Interviewer: A methionine, touched by both the binder's first and second helices, marks this site on the NLP1-9 GAF domain-containing protein from Planctomycetota.

The target is: MDSAKMLSTMEGICNQHGWHLGVFYLLEDDRLNCAGQETCIKNPHLRAYQEECKKYKFKKGVGVPGRVWQNQNYEWVNNVQNLDVSEYPRAAPAKTMGIKASLGVPYKQDGNFMGVMEFFNINKVECDSAMVQDIMKKCGG

The starting minibinder is: SKYHENFELNEEQKKYAVGMIKRILAKLKRLVKEYRESSEDSERREYLRREARRFLEELEAAAEFFEDKIDPKFIEKVEKILKKIRKILYN

Backbone model:
Amino acid sequence: MDSAKMLSTMEGICNQHGWHLGVFYLLEDDRLNCAGQETCIKNPHLRAYQEECKKYKFKKGVGVPGRVWQNQNYEWVNNVQNLDVSEYPRAAPAKTMGIKASLGVPYKQDGNFMGVMEFFNINKVECDSAMVQDIMKKCGG
Amino acid sequence: SKYHENFELNEEQKKYAVGMIKRILAKLKRLVKEYRESSEDSERREYLRREARRFLEELEAAAEFFEDKIDPKFIEKVEKILKKIRKILYN
């Protein structure tokens, strides 16, 4: 995977669409692992959330990253504060850090699925289909 | 910045925040110890200083964010430790 291109894509999306934090879950064997790449546009405490994300490895179908991987399609969460651990394994740290809106998208390079990009906002954000389509396209969709 | 707006933690979330801060602080203390024990003017020492500075700044931001959300005595203790570590890493 070209990590520089991936990071540049993440940064561009965060800047263009106003996401406060971006993280990447790399597919390694049968798990999605947080690769440690992140972009924090605002709210320095969100960097601590990225550190917490490193503790989570997602099987296919588990959590937003696992469901995005399974379905090969985006998943929008209007407010993470409304989810429990069965739907959102990172619920405790996400709720504690004030995470509200979340978007997960499959990330591909040259048609190959590399992992899942996630974007977070501390405000509620309603799903905008034009924004999602732009993000999906930029992520290789 | 809106991270203080109408955001309150329940008891489970407060316990989690305390635990998280303690875990990150332990990692920072380990990096600072290794930094102080490392050879002067080495690449290893400069790497440890940069890493410790990143965790220090992260904890300072977290302490500010949680200042009015969890036990103020705990936050005061953390902030005193961070002040001492800042003097080590920036002087």

Designer: Every structure and binding effect here is computed, with nothing measured.

Interviewer: The first trial is M20Y+R23L. In helix 1, M20 packs against target A48, E52 and that methionine, M97, while R23 forms a salt bridge with E52. Stronger or weaker than the start?

Designer: Weaker, by prediction, with no reliable pose. A rigid ring may crowd the site, and leucine cannot pair charges.

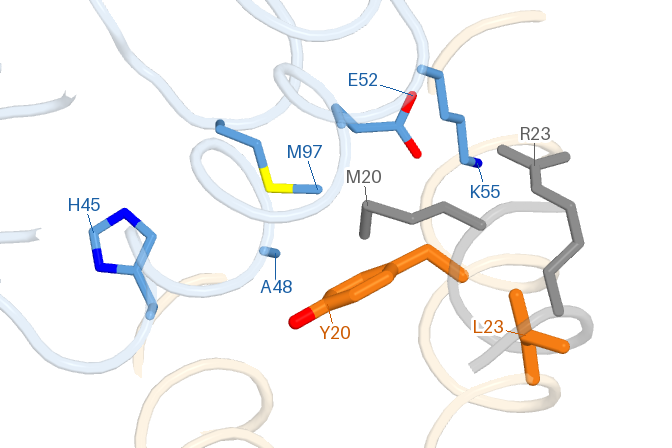
M20Y+R23L near target A48, E52 and M97, with old side chains gray, new ones orange and target residues blue. Here and below, any dashes link polar atoms that lie close in one sampled model; the text goes by what most predictions agree on, which may be fewer bonds.

Interviewer: The start remains the current lead. In helix 2, R49 has no steady contact and F65 rests on target H45 and M97. Is R49K+F65I a help or a hindrance?

Designer: A predicted hindrance, leaving placement uncertain. Isoleucine may cover less than the flat ring does.

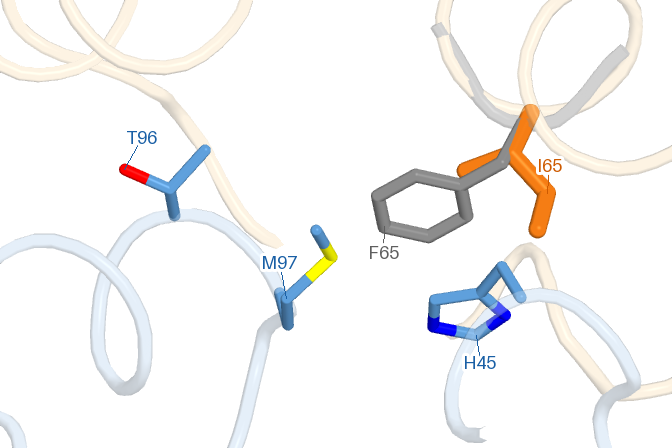
F65I overlaid on the lead's pose, near target H45 and M97.

Interviewer: Rate F7D+R23I for affinity. Loop residue F7 lies on target T96 and G98, and R23 pairs with E52.

Designer: Negative, the model suggests, and no clear pose emerges. Both a nonpolar contact and a charge pair are given up.

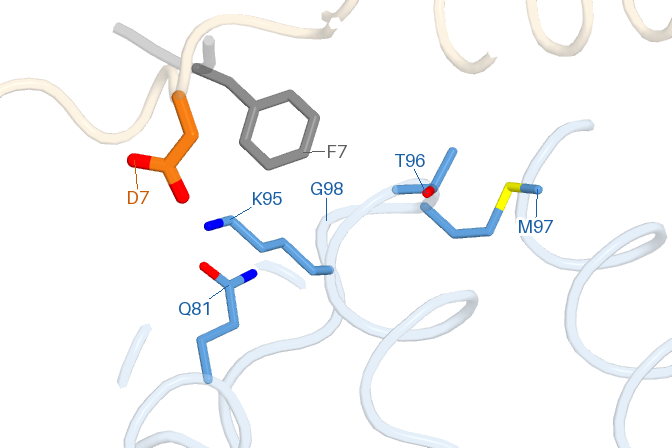
F7D near target T96 and G98.

Interviewer: M20Y+F65Q changes two residues touching target M97. Stronger or weaker?

Designer: Predicted weaker, without a dependable fit. Polar glutamine probably suits methionine poorly, though the tyrosine could be responsible.

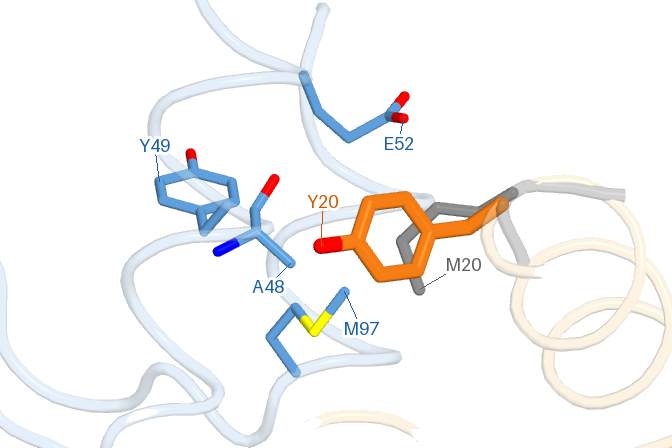
M20Y overlaid on the lead's pose, near target A48, E52 and M97.

Interviewer: Your verdict on S1T+R23K? Terminal S1 has no regular partner, and R23 bridges to target E52, close to K55.

Designer: A computed hindrance, with docking unresolved. Lysine keeps the charge, so arginine's reach and forked tip may matter.

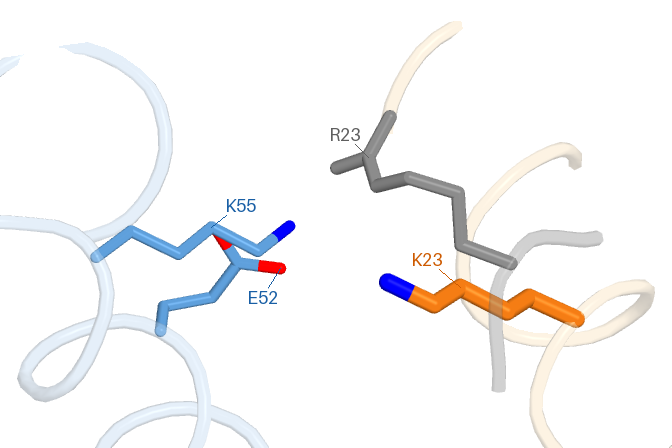
R23K near target E52 and K55.

Interviewer: How does L9A+Q13E rate? Loop residue L9 grazes target T96, and helix 1's Q13 brushes K95 and T96.

Designer: Likely negative for predicted affinity, with no trustworthy pose. Such faint contacts don't explain why.

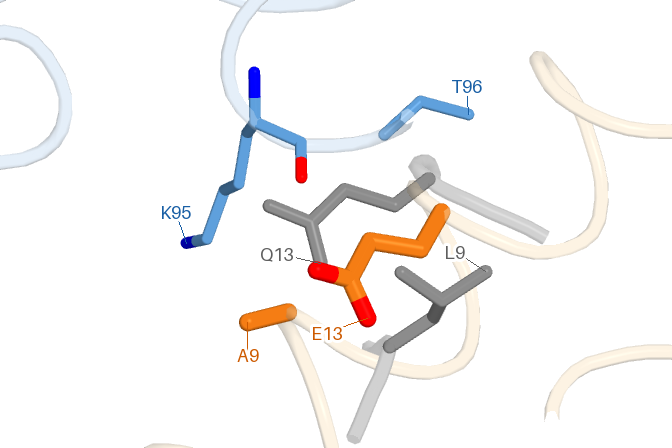
L9A+Q13E near target K95 and T96.

Interviewer: R23W+F66W replaces the partner of target E52 and a helix 2 ring on T96 and M97. Stronger or weaker?

Designer: Weaker in the model, which cannot place it confidently. Tryptophan offers no salt bridge at 23 and may be oversized at 66.

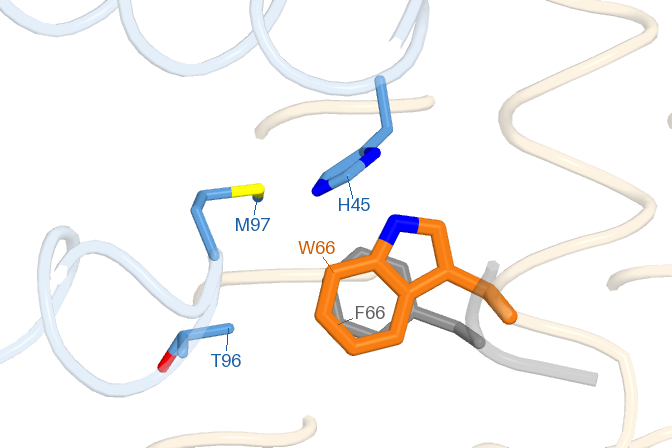
F66W near target T96 and M97.

Interviewer: Does F55L+E58F help? In helix 2, F55 touches target E51. E58 lies against R47 and A48, hydrogen-bonds to A48's backbone and sits near the like-charged E51.

Designer: It is predicted to hinder, and the pose is doubtful. Removing a possible repulsion may not offset an awkward ring at 58 or a smaller residue at 55.

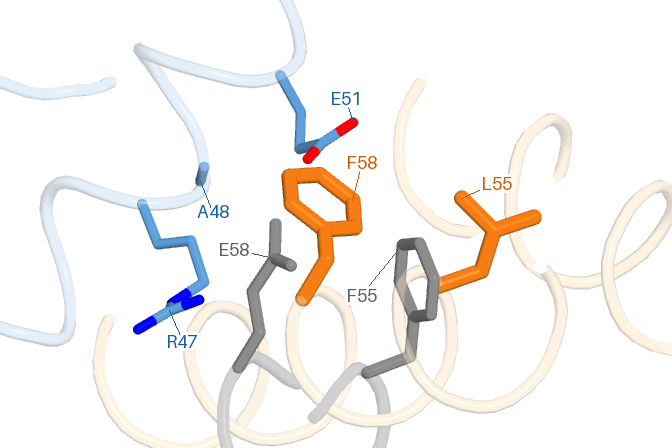
F55L+E58F near target R47, A48 and E51.

Interviewer: Rate L9F+F55L. L9 skims target T96, and F55 leans on E51.

Designer: Negative, by computation, with no settled arrangement. The recurring F55L is a suspect, but it never appears alone.

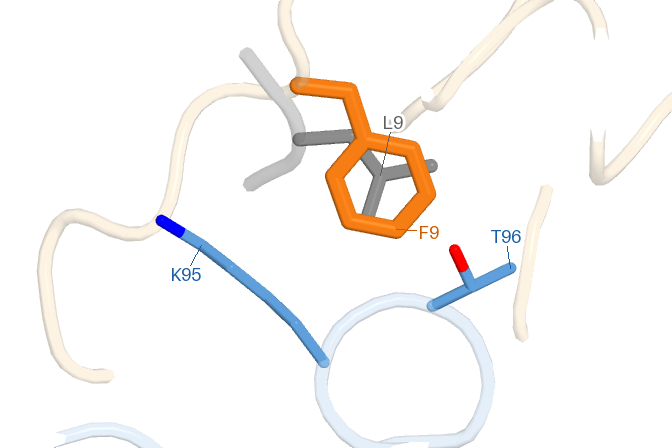
L9F near target K95 and T96.

Interviewer: Q13N+I24F alters helix 1, where Q13 lightly meets target K95 and T96, and I24 packs against A48. Stronger or weaker?

Designer: Much stronger, as predicted, so it becomes the current lead. F24 spans target R47 and A48, while N13 only brushes A92, K95 and T96. Binder L9 and M20 now pack on T96, and binder K27 on E51. F55 moves from E51 to R47, and E58 leaves E51's vicinity. Tiny A48 plausibly leaves room for a ring, though the two swaps share the credit.

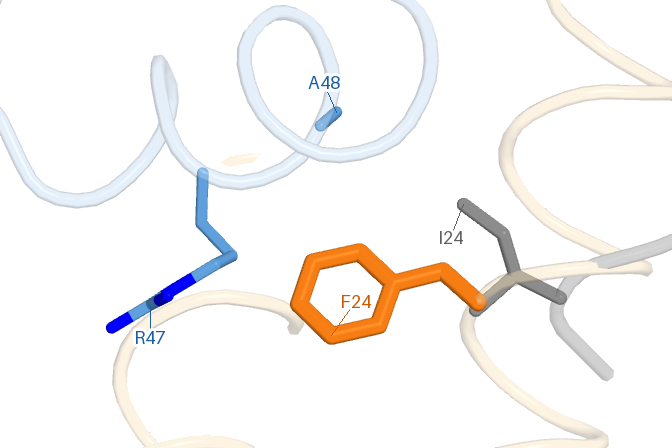
I24F near target R47 and A48.

Interviewer: On that new lead, is F55Y+F66W a help? F55 rests on target R47, and F66 on T96 and M97.

Designer: A large predicted hindrance, without a credible pose. Both rings grow, perhaps beyond the available space.

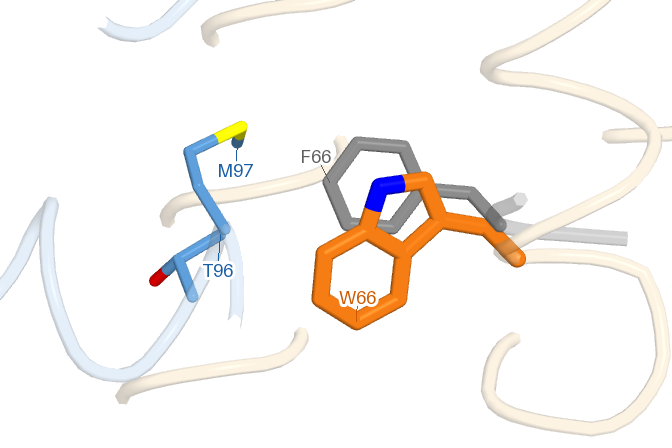
F66W near target T96 and M97.

Interviewer: Rate R23K+E58D. R23 pairs with target E52, while E58 now touches P44 and forms a salt bridge with R47.

Designer: Strongly negative in the prediction, with placement unclear. The charges survive, but shorter side chains may miss their partners.

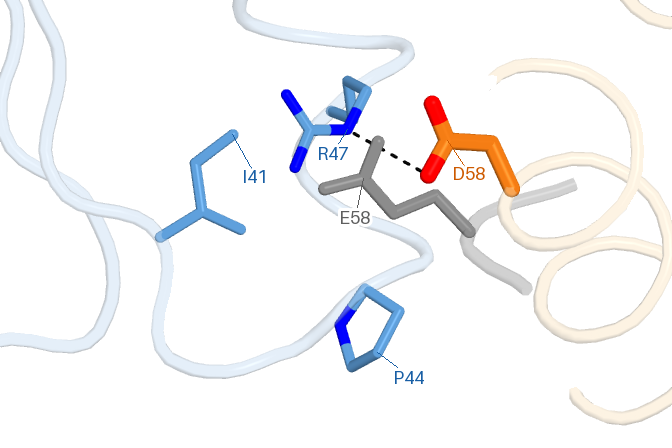
E58D near target P44 and R47.

Interviewer: Y16I+F55M? Helix 1's Y16 hydrogen-bonds to target E52 and covers A92, P93 and T96, while F55 meets R47. Stronger or weaker?

Designer: Modelled as weaker. I16 keeps A92 and T96 but loses E52 and P93, and M55 finds no steady partner. Tyrosine's length and hydroxyl probably let it join the two patches.

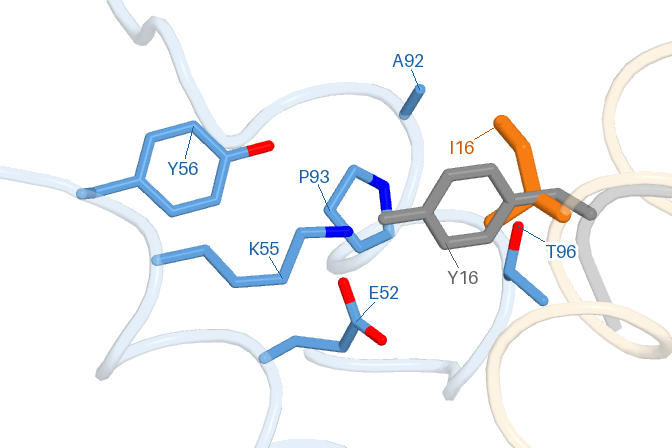
Y16I near target E52, A92, P93 and T96.

Interviewer: Your verdict on Y16F+R54L? Y16 bonds to target E52, and helix 2's R54 sits near the like-charged target R47.

Designer: A major computed hindrance, with no convincing pose. Phenylalanine keeps the ring without the hydroxyl, again suggesting that bond matters, though R54L may contribute.

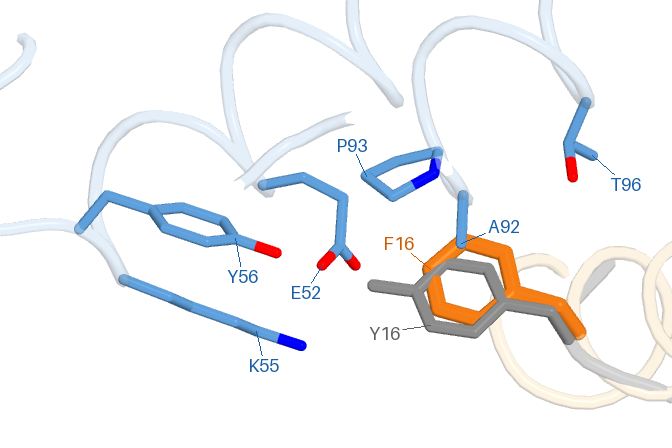
Y16F near target E52 and P93.

Interviewer: Rate F55M+F65Y, with F55 on target R47 and F65 on H45 and M97.

Designer: Very negative for expected affinity. Y65 keeps both partners, but M55 has none. Binder L9 and M20 lose their packing on target T96, and Y16 on A92. The added hydroxyl may nudge the binder out of position.

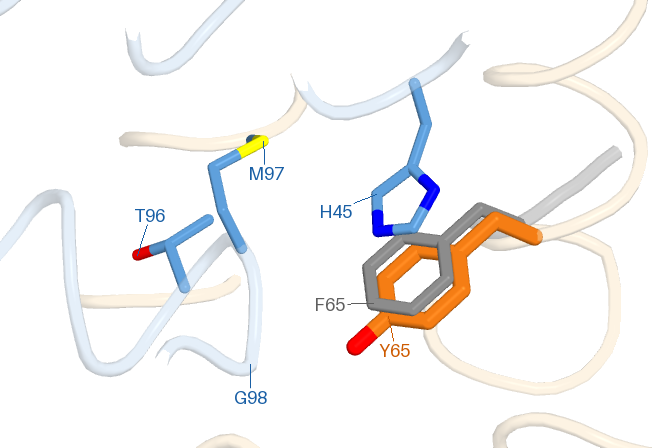
F65Y near target H45 and M97.

Interviewer: With H4L+F65S, loop residue H4 just reaches target I122, and F65 covers H45 and M97. Stronger or weaker?

Designer: Far weaker by prediction, with docking uncertain. Small, polar serine probably leaves that patch uncovered.

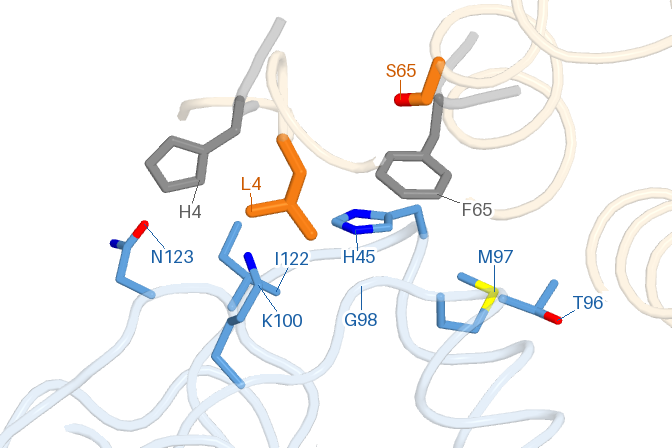
H4L+F65S overlaid on the lead's pose, near target H45, M97 and I122.

Interviewer: Does F55M+F65H help or hinder? It replaces the rings on target R47 and on H45 and M97.

Designer: It hinders greatly in the model, and no firm pose appears. Histidine is flat but smaller and more polar, perhaps a poor substitute, although F55M clouds the comparison.

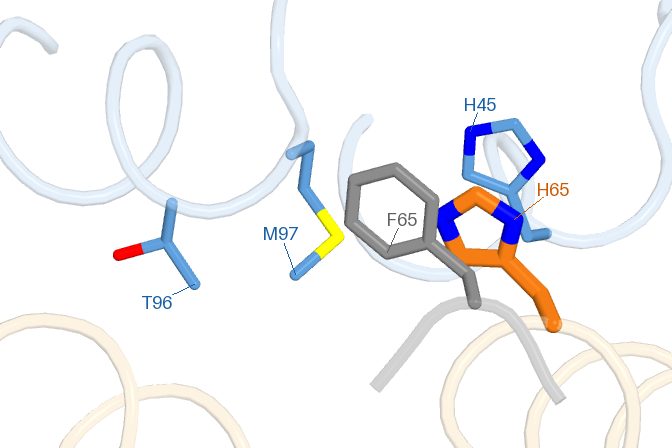
F65H near target H45 and M97.

Interviewer: Rate E8K+E58I. Loop residue E8 has no lasting contact, and E58 touches target P44 and pairs with R47.

Designer: Strongly positive for predicted affinity, making this the current lead. The pose shifts, and I58 packs against target R47 and A48, while K8 has no steady partner. F24 trades R47 for E51 and E52, and N13 settles on T96. F7 leaves G98, and M20 leaves T96. A compact nonpolar side chain may fit here well enough to outweigh the lost salt bridge, though K8 could contribute through overall charge.

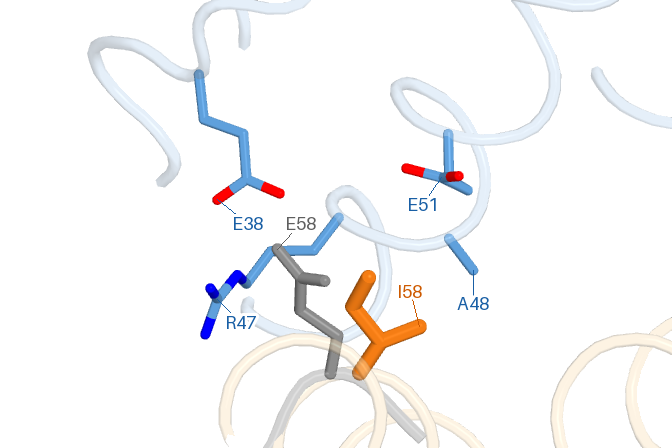
E58I near target R47 and A48, with the old binder overlaid on the new pose.

Interviewer: From there, A17V+I58P. Helix 1's A17 grazes target T96, and I58 lies on R47 and A48. Stronger or weaker?

Designer: Predicted to be far weaker, with no secure placement. Proline lacks the backbone hydrogen a helix needs and probably distorts helix 2, while valine may crowd T96.

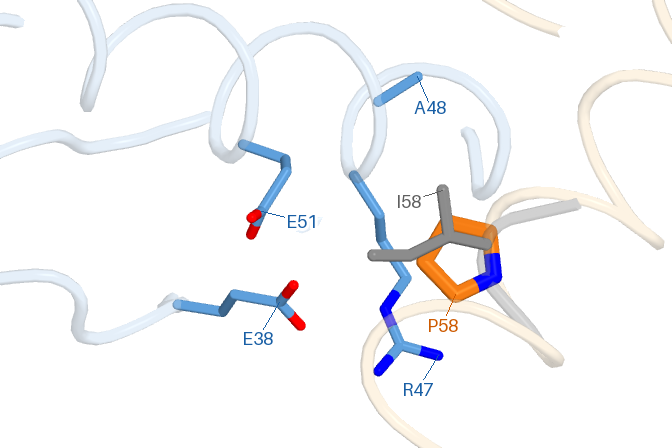
I58P overlaid on the lead's pose, near target R47 and A48.

Interviewer: Which design is best overall?

Designer: The one carrying Q13N+I24F and E8K+E58I, predicted to bind far better than the start, with a confidently modelled interface.

Its sequence is: SKYHENFKLNEENKKYAVGMIKRFLAKLKRLVKEYRESSEDSERREYLRREARRFLEILEAAAEFFEDKIDPKFIEKVEKILKKIRKILYN

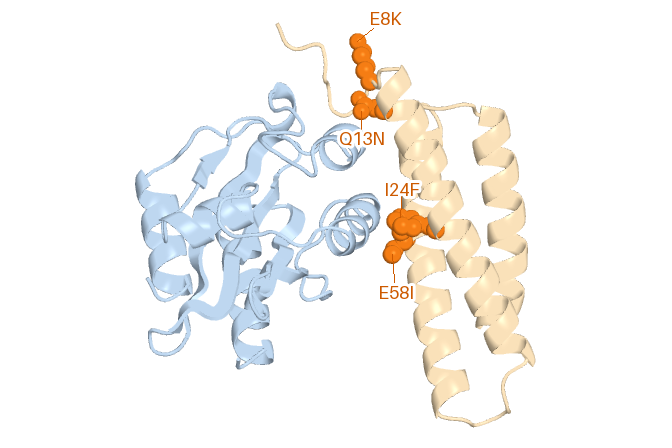
The final complex, with the target pale blue, the binder pale orange and changed side chains as orange spheres.

Interviewer: What does this target want from a binder?

Designer: The predictions favor a nonpolar core. Binder F24 and I58 flank target A48, M20 spans A48 and M97, and F65 and F66 cover H45, T96 and M97. F55 rests on target E51.

Around that core they favor well-placed polar groups. Y16's hydroxyl and R23's positive charge both meet target E52. In the final pose, binder R54 pairs with target E51, and binder E57 with target R47.

They disfavor replacing Y16 or R23, even with close relatives, as well as tyrosine at 20, tryptophan at 66, proline in helix 2, and the substitutes tried for F55 and F65. Because every swap comes paired with another, each preference remains an inference.